Mutating a minibinder against the phosphatase KdsC

The binder covers an exposed strand edge of its target, along with the neighbouring helices and loops. The target is 3-deoxy-D-manno-octulosonate 8-phosphate phosphatase KdsC from Planctomycetota, possibly one domain of it.

Target sequence: MSRIDYSRIELLVLDVDGVMTDGRITLTPAGEEIKSFHVRDGSGMKYWQRVGKKIAILTGRGSPAVLRRAEDLGVDVVRLNCKDKLPAYEQVLAELGVSDDQTAVVGDDLPDLPLVRRAALGVATADAVEELRREADHVTQLPGGEGCVREVIELILKRSGLWQKVLERYQSAEKGVEE

Starting binder, 72 residues: QSEITIRITRDEKNGNYQVEFRFTDDDDDGGKKKEQIYYINLSGADDDDDDDTAQDLELALFLIDMYRRRQQ

A model of the two together, with the target as the first chain:
């Protein structure tokens, strides 16, 4: 089995429910979906994009909360209503001009299995279904909605030698005087 | 200069529609374009009797309104 070349990874593909969230469905009486996103996942995604890397969201069903979060974070591609995630994944890679060996995927459930098998780095959340955790290259310590996306981002950036670039912003006196 | 483009394509094999919403912004650095791309699949008439079609249309309207709100 080939070793993972973390330095080649340019795209992070994320599910929403059970990855960016804890997987709960919260509805108002009017049928509006409420979703809770972890702030450290958000900052992690900003760090990822700051070093020039891209993010895509693939979700079986979108909601205004997903669209608002994707807007706030500047997510590069969002595919909604993905009844079959593998064709959607292939379309995202084509749109962004990347290949499987440049892609990491984070998932939690059976629809993510084909993606976890295809990507250079297939990741299952700590609370993912057993079948996905068995097939994944990495299983997070944190469950969905609790910072697992940030965990994956830190893993990739540290192993590709890019984490120090992120830290420089916060450790430099010159950065401290910038607005 | 921000803009939205909307492209609708139809898969002739199954009658489904893909709607692409492409948001383009010149960022603060000037000359660089930042893009955010949203895709929504709308089912065709033939094999789709679920409620997702109406909800997907509401998401499409939400994206258009999101562009309008950015202009404030």
């Amino acid at each position: 089995m080939s070793r993972i070349d973390y330095s080649r990874i340019e795209l992070l593909v994320l599910d929403v429910d059970g990855v960016m969230t804890d997987g709960r469905i919260t509805l108002t009486p009017a049928g509006e979906e409420i979703k809770s996103f972890h702030v450290r996942d958000g900052s992690g995604m900003k760090y990822w994009q700051r070093v020039g890397k891209k993010i895509a969201i693939l979700t079986g069903r979108g909601s205004p909360a997903v669209l608002r979060r994707a807007e706030d974070l500047g997510v590069d591609v969002v595919r909604l209503n993905c009844k079959d995630k593998l064709p959607a994944y292939e379309q995202v890679l084509a749109e962004l001009g990347v290949s499987d060996d440049q892609t990491a995927v984070v998932g939690d459930d059976l629809p993510d299995l084909p993606l976890v098998r295809r990507a250079a780095l297939g990741v299952a959340t700590a609370d993912a279904v057993e079948e996905l955790r068995r097939e994944a290259d990495h299983v997070t310590q944190l469950p969905g909605g609790e910072g697992c996306v940030r965990e994956v981002i830190e893993l990739i950036l540290k192993r590709s030698g890019l984490w120090q670039k992120v830290l420089e912003r916060y450790q430099s006196a010159e950065k401290g005087v910038e607005e | 200069q921000s803009e939205i483009t909307i492209r609708i394509t139809r898969d002739e094999k199954n009658g489904n529609y893909q709607v692409e919403f492409r948001f383009t912004d010149d960022d603060d650095d000037g000359g660089k374009k930042k893009e955010q791309i949203y895709y929504i699949n709308l089912s065709g008439a033939d094999d789709d009797d679920d409620d997702d079609t109406a909800q997907d249309l509401e998401l499409a309207l939400f994206l258009i309104d999101m562009y309008r709100r950015r202009q404030q």

The binder's third strand pairs with target residues D76 to L80, while its helix lies over target P64, L67 and E71. Every structure and effect here is a computational prediction, and none has been confirmed by experiment. Mutations are always in the binder, and each mutant is compared with the working design, the best so far.

Problem. Q18 hydrogen-bonds to target R79, Q36 to the backbone of target A70 and V75, and M66 rests on target E71. What do Q18->E, Q36->T and M66->L do?

Solution. They are expected to hurt. E18 gains a salt bridge to target R79, but T36 keeps only the V75 bond, and binder R70 loses its salt bridge to target E71. The blame cannot be assigned to one mutation.

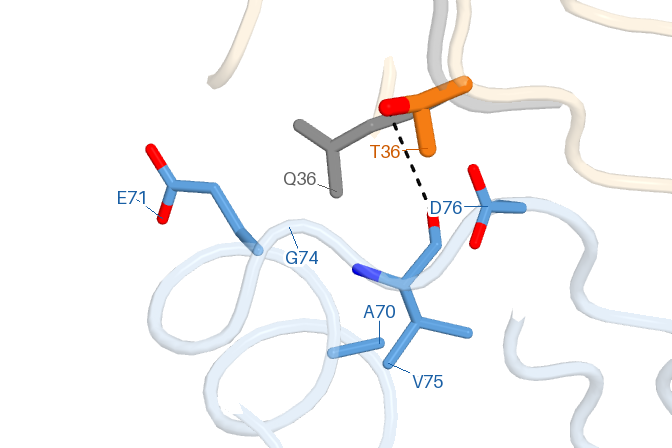
Q36->T beside target A70 and V75, with the old side chain gray, the new one orange and target residues blue. The close-ups each come from a single predicted structure, whose polar contacts are dashed; a bond that most other predictions lack is treated as absent in the text.

Problem. Y38 packs against target L67 and V78. How does Y38->I fare alongside M66->L?

Solution. The calculation disfavors the pair. I38 touches the same residues and L66 adds target R68, so the contacts offer no clear explanation.

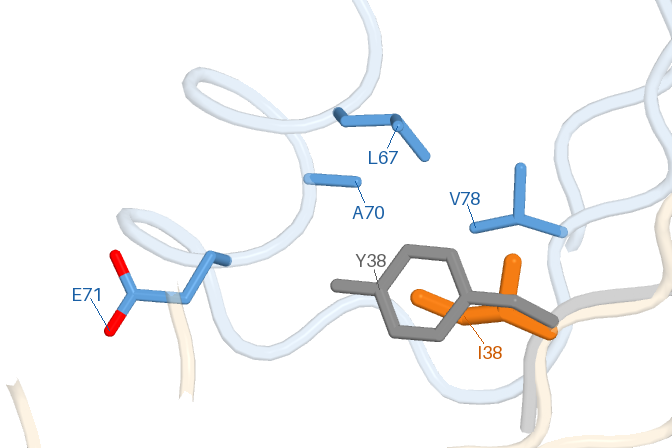
Y38->I with target L67 and V78.

Problem. R22 forms a salt bridge with target E95, Y39 hydrogen-bonds to it, and D56 bonds to target N81. What follows from R22->N, Y39->F and D56->S?

Solution. The mutant is predicted to be tolerated. Both polar links to target E95 vanish, suggesting they are dispensable. F39 keeps its packing and backbone pairing, and S56 still bonds to target N81.

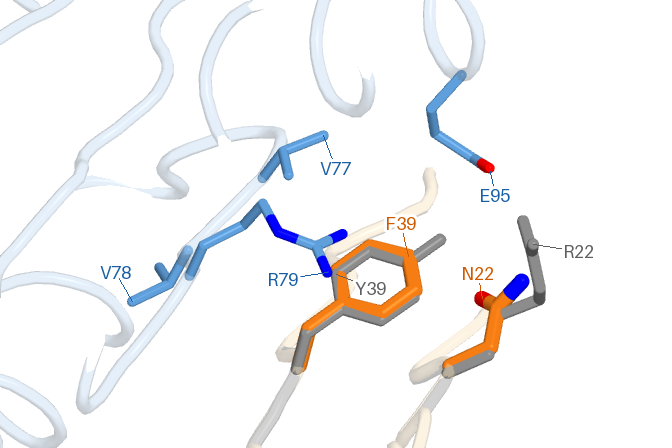
Y39->F and R22->N with target V77, R79 and E95.

Problem. Q36 bonds to the target backbone and touches target G74, while D56 bonds to target N81. What about Q36->F with D56->E?

Solution. The predicted effect is negative. F36 still touches target G74, but a phenyl ring cannot make the hydrogen bonds. E56 only grazes target N81, and binder I40 leaves target L80. New contacts elsewhere apparently fail to compensate.

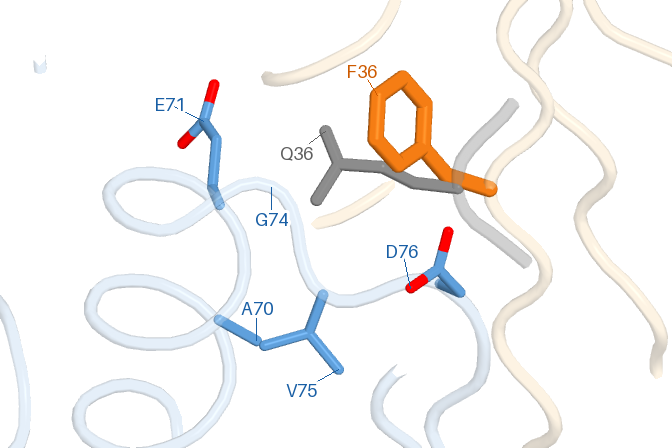
Q36->F with target A70, G74 and V75.

Problem. Y39 lies on target V77 and R79, while E35 and Q55 only brush target D76 and R61, respectively. What happens with E35->K, Y39->W and Q55->V?

Solution. This mutant is predicted to bind more weakly. W39 extends to target Q91 and V92 but lacks the E95 bond, and binder Q18 switches from target R79 to Q91. The larger ring may displace its neighbours, though the other mutations could be responsible.

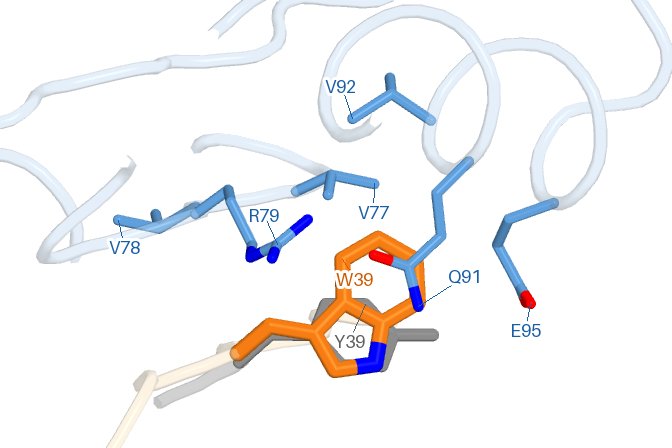
Y39->W with target V77, R79, Q91 and V92.

Problem. Y38 covers target L67 and V78, and N41 sits loosely near target R79 to N81. How do Y38->R and N41->D compare?

Solution. The calculation finds little difference. R38 keeps target V78 and bonds to the V75 backbone, while D41 pairs with the target L80 backbone and forms a salt bridge with R79. Gains may offset the lost packing on target L67.

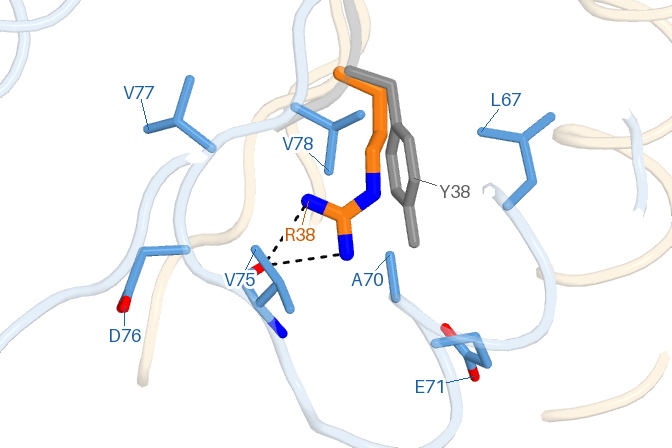
Y38->R with target L67, V75 and V78.

Problem. D56 bonds to target N81, and F62 packs on target P64 and L67. What is the effect of D56->F and F62->V?

Solution. The pair is expected to help and becomes the working design. F56 makes no lasting target contact, and V62 keeps both partners. Binder N41 and Q55 now engage target N81, and binder E58 meets target P64. The helix may seat better, but neither mutation can be credited alone.

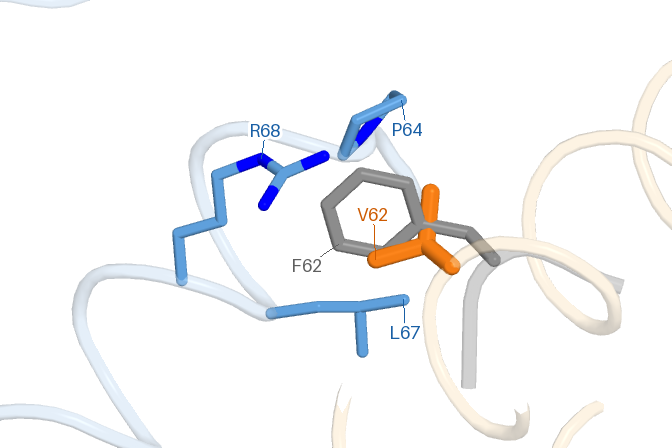
F62->V with target P64 and L67.

Problem. I37 pairs with the target strand and touches target E95, N41 contacts target L80 and N81, and R69 lies between target R68 and E71. What do I37->V, N41->H and R69->L do?

Solution. They are predicted to be tolerated. Backbone pairing survives, and H41 bonds to target R79. L69 gives up both an attraction to target E71 and a repulsion from R68, which may cancel.

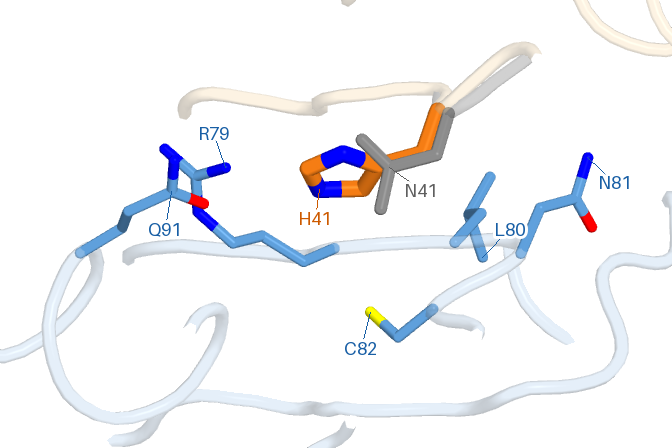
N41->H with target R79, L80 and N81.

Problem. E35 sits near the like-charged target E95, and Y38 lies on target L67 and V78. How do E35->L and Y38->W fare?

Solution. They are predicted to be severely damaging, and no reliable bound arrangement emerges. Tryptophan may be too bulky here, but that remains a guess, and L35 may contribute.

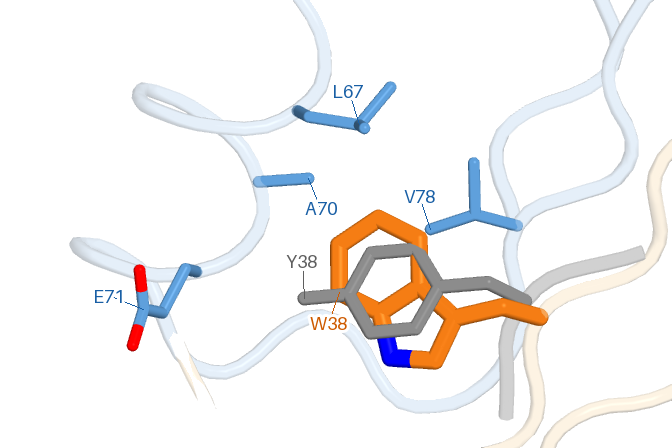
Y38->W with target L67 and V78.

Problem. Y38 and L63 both pack on target L67, while R70 grazes target E71. What follows from Y38->N, L63->Y and R70->A?

Solution. The predicted effect is strongly negative, with the binder's placement left uncertain. A short polar residue at 38 and a large ring at 63 could plausibly spoil the nonpolar packing around target L67.

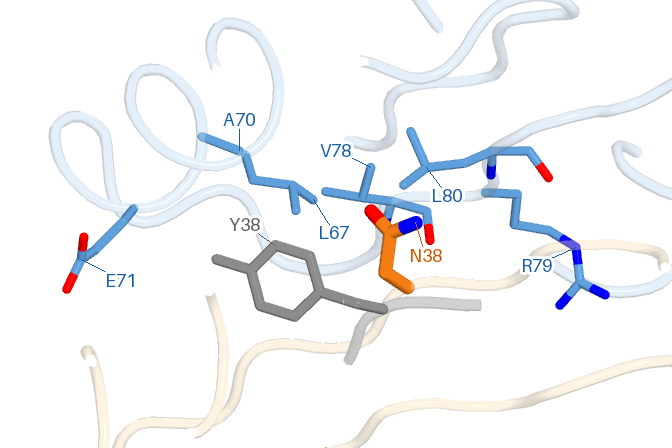
Y38->N, overlaid on the earlier design's pose, with target L67 and V78.

Problem. N41 pairs with the target L80 backbone and touches N81, whereas A60 has no regular target partner. What about N41->E with A60->I?

Solution. The predicted effect is neutral. E41 repeats the asparagine's contacts and I60 stays off the target. A new salt bridge from binder D52 to target R61 brings no evident benefit.

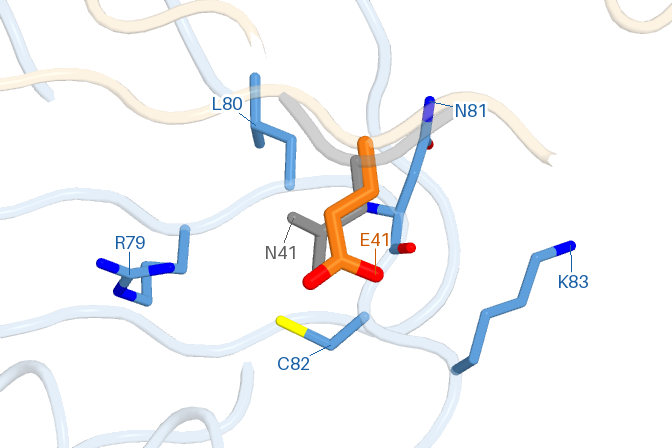
N41->E with target R79, L80 and N81.

Problem. Q55 bonds to target G62 and N81, L59 spans target G62, S63, P64 and L67, and R70 grazes target E71. What do Q55->S, L59->Q and R70->Q do?

Solution. The mutant is disfavored by the calculation. Q59 takes over the bonds that S55 loses but leaves target S63 and P64, while Q70 bonds to target E71. New hydrogen bonds probably do not replace leucine's nonpolar packing.

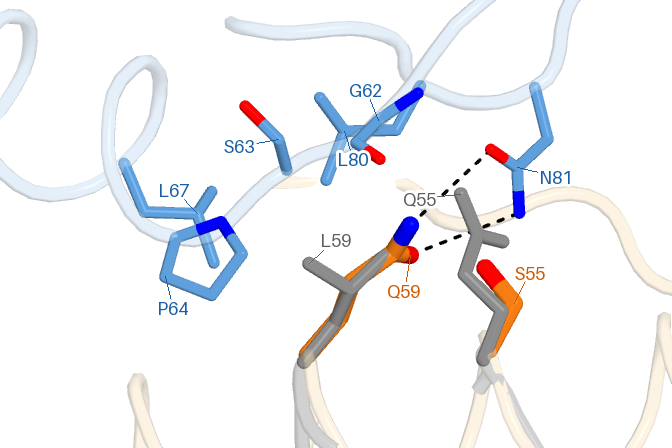
L59->Q and Q55->S with target G62, P64, L67 and N81.

Problem. Q18 bonds to target R79, N41 contacts target L80 and N81, and D46 lies in a loop with no steady target contact. What happens with Q18->L, N41->E and D46->A?

Solution. The mutant is predicted to bind more tightly, and all three mutations enter the working design. L18 packs on target R79, while E41 forms a salt bridge with it and reaches target K83. A46 stays off the target, and binder Y39 gains target Q91. Since E41 was neutral alongside I60, leucine may free the arginine to pair with it, although A46 could also matter.

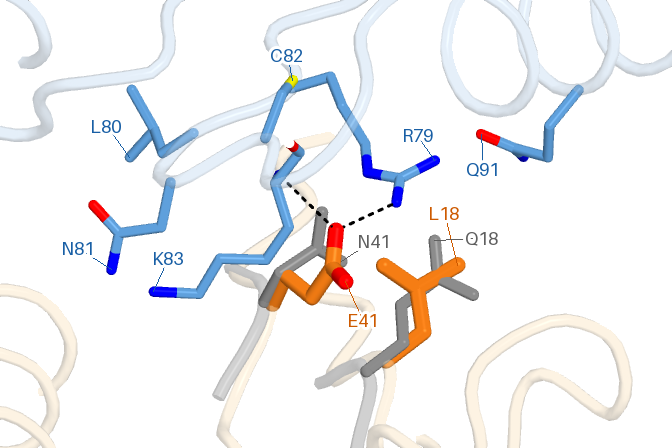
N41->E and Q18->L with target R79, N81 and K83.

Problem. I37 packs on target V77 and E95, Q55 bonds to target G62 and N81, and M66 touches target E71. How do I37->T, Q55->N and M66->L fare?

Solution. They are expected to hurt. N55 keeps its bonds and L66 adds target L67, but T37 retains only backbone pairing, and binder Y39 loses its bond to target Q91. Valine also lacked packing at 37 yet was tolerated, so threonine's polarity may be the cost.

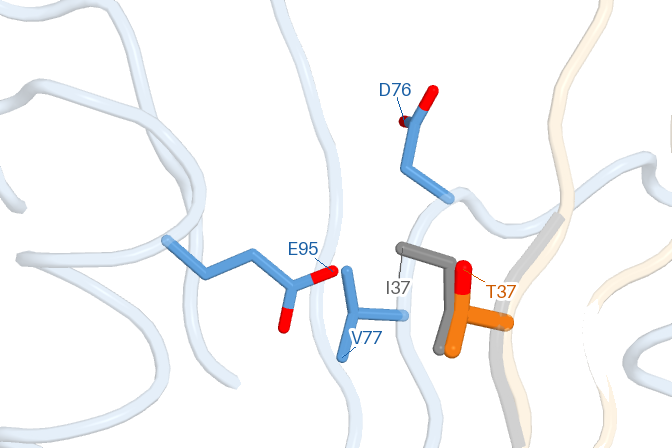
I37->T with target D76, V77 and E95.

Problem. S2 has no steady target contact, and R22 pairs with target E95. What is the effect of S2->V and R22->K?

Solution. No real change is predicted. V2 stays off the target and K22 scarcely reaches target E95, again suggesting that this salt bridge is optional.

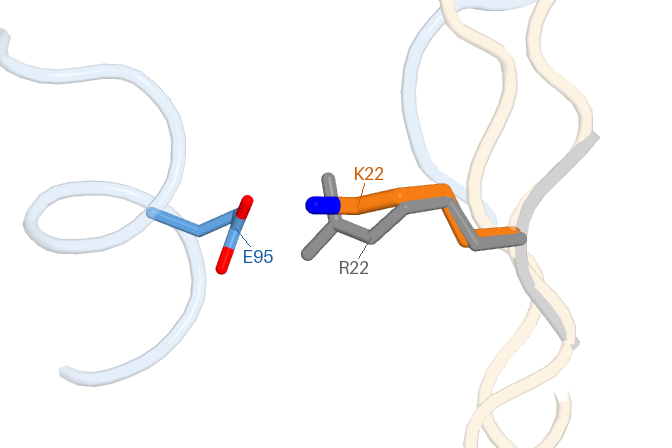
R22->K with target E95.

Problem. D26 makes no steady target contact, Q36 touches target G74 and bonds to V75, and M66 rests on target E71. What about D26->E, Q36->T and M66->L?

Solution. The combination is predicted to be tolerated. T36 loses its bond, while L66 adds target L67 and binder Y38 bonds to target E71. T36 and L66 appeared together in a disfavored mutant earlier, so their effect may depend on context, or E18 may have caused that loss.

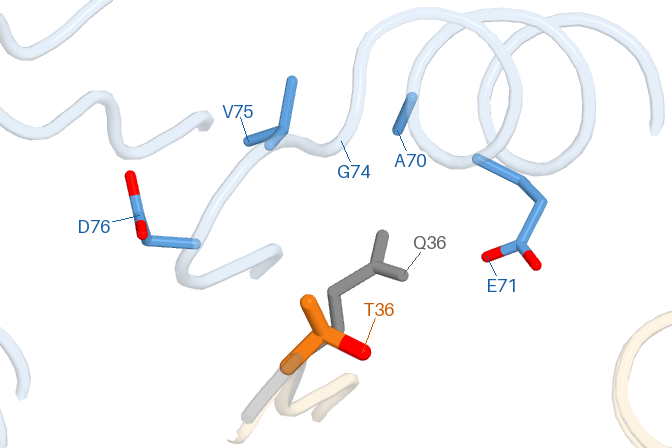
Q36->T with target G74, V75 and D76.

Problem. R22 pairs with target E95, Q36 bonds to target V75, and L63 packs on target L67. What do R22->K, Q36->T and L63->I do?

Solution. The predicted effect is negligible. K22 keeps the salt bridge, T36 hardly meets the target, and I63 still covers target L67, so a similar aliphatic side chain seems sufficient there.

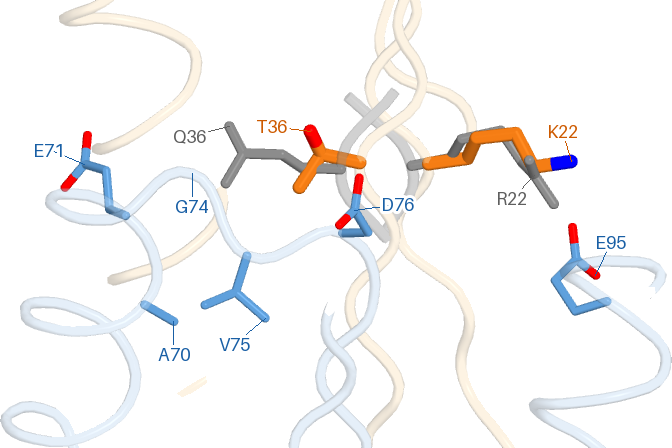
Q36->T and R22->K with target V75, D76 and E95.

The best design carries Q18->L, N41->E, D46->A, D56->F and F62->V. The calculation strongly favors it over the start and models its interface confidently.

Final sequence: QSEITIRITRDEKNGNYLVEFRFTDDDDDGGKKKEQIYYIELSGAADDDDDDTAQFLELALVLIDMYRRRQQ

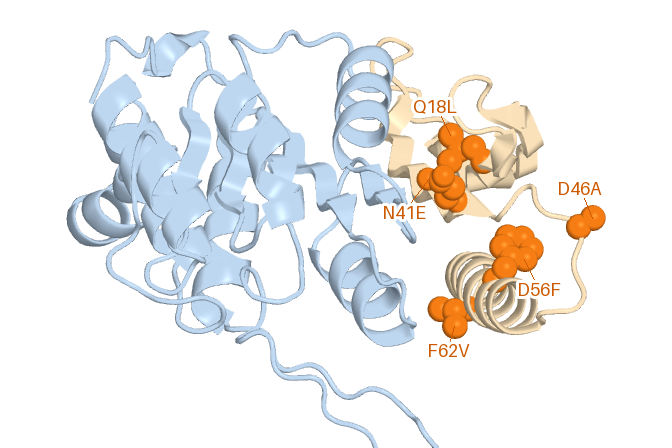
The final complex, with the target pale blue, the binder pale orange and side chains changed from the start as orange spheres.

The predictions favor a binder whose residues 37, 39 and 41 pair by their backbones with target D76 to L80. Suitable side chains are isoleucine or valine at 37, tyrosine or phenylalanine at 39, and glutamate at 41 together with leucine at 18, both meeting target R79. Around target P64 and L67, they favor tyrosine at 38 and aliphatic residues at 59, 62 and 63, with glutamine at 55 bonding to target G62 and N81. Valine at 62 came with phenylalanine at 56, so the two are best kept together. Salt bridges to target E95 and E71 appear optional.

The strongest cautions, though drawn from combined mutations, are tryptophan or asparagine at 38, leucine at 35 and tyrosine at 63. Milder ones are polar residues at 37 or 59, phenylalanine at 36, tryptophan at 39 and replacing glutamine at 55.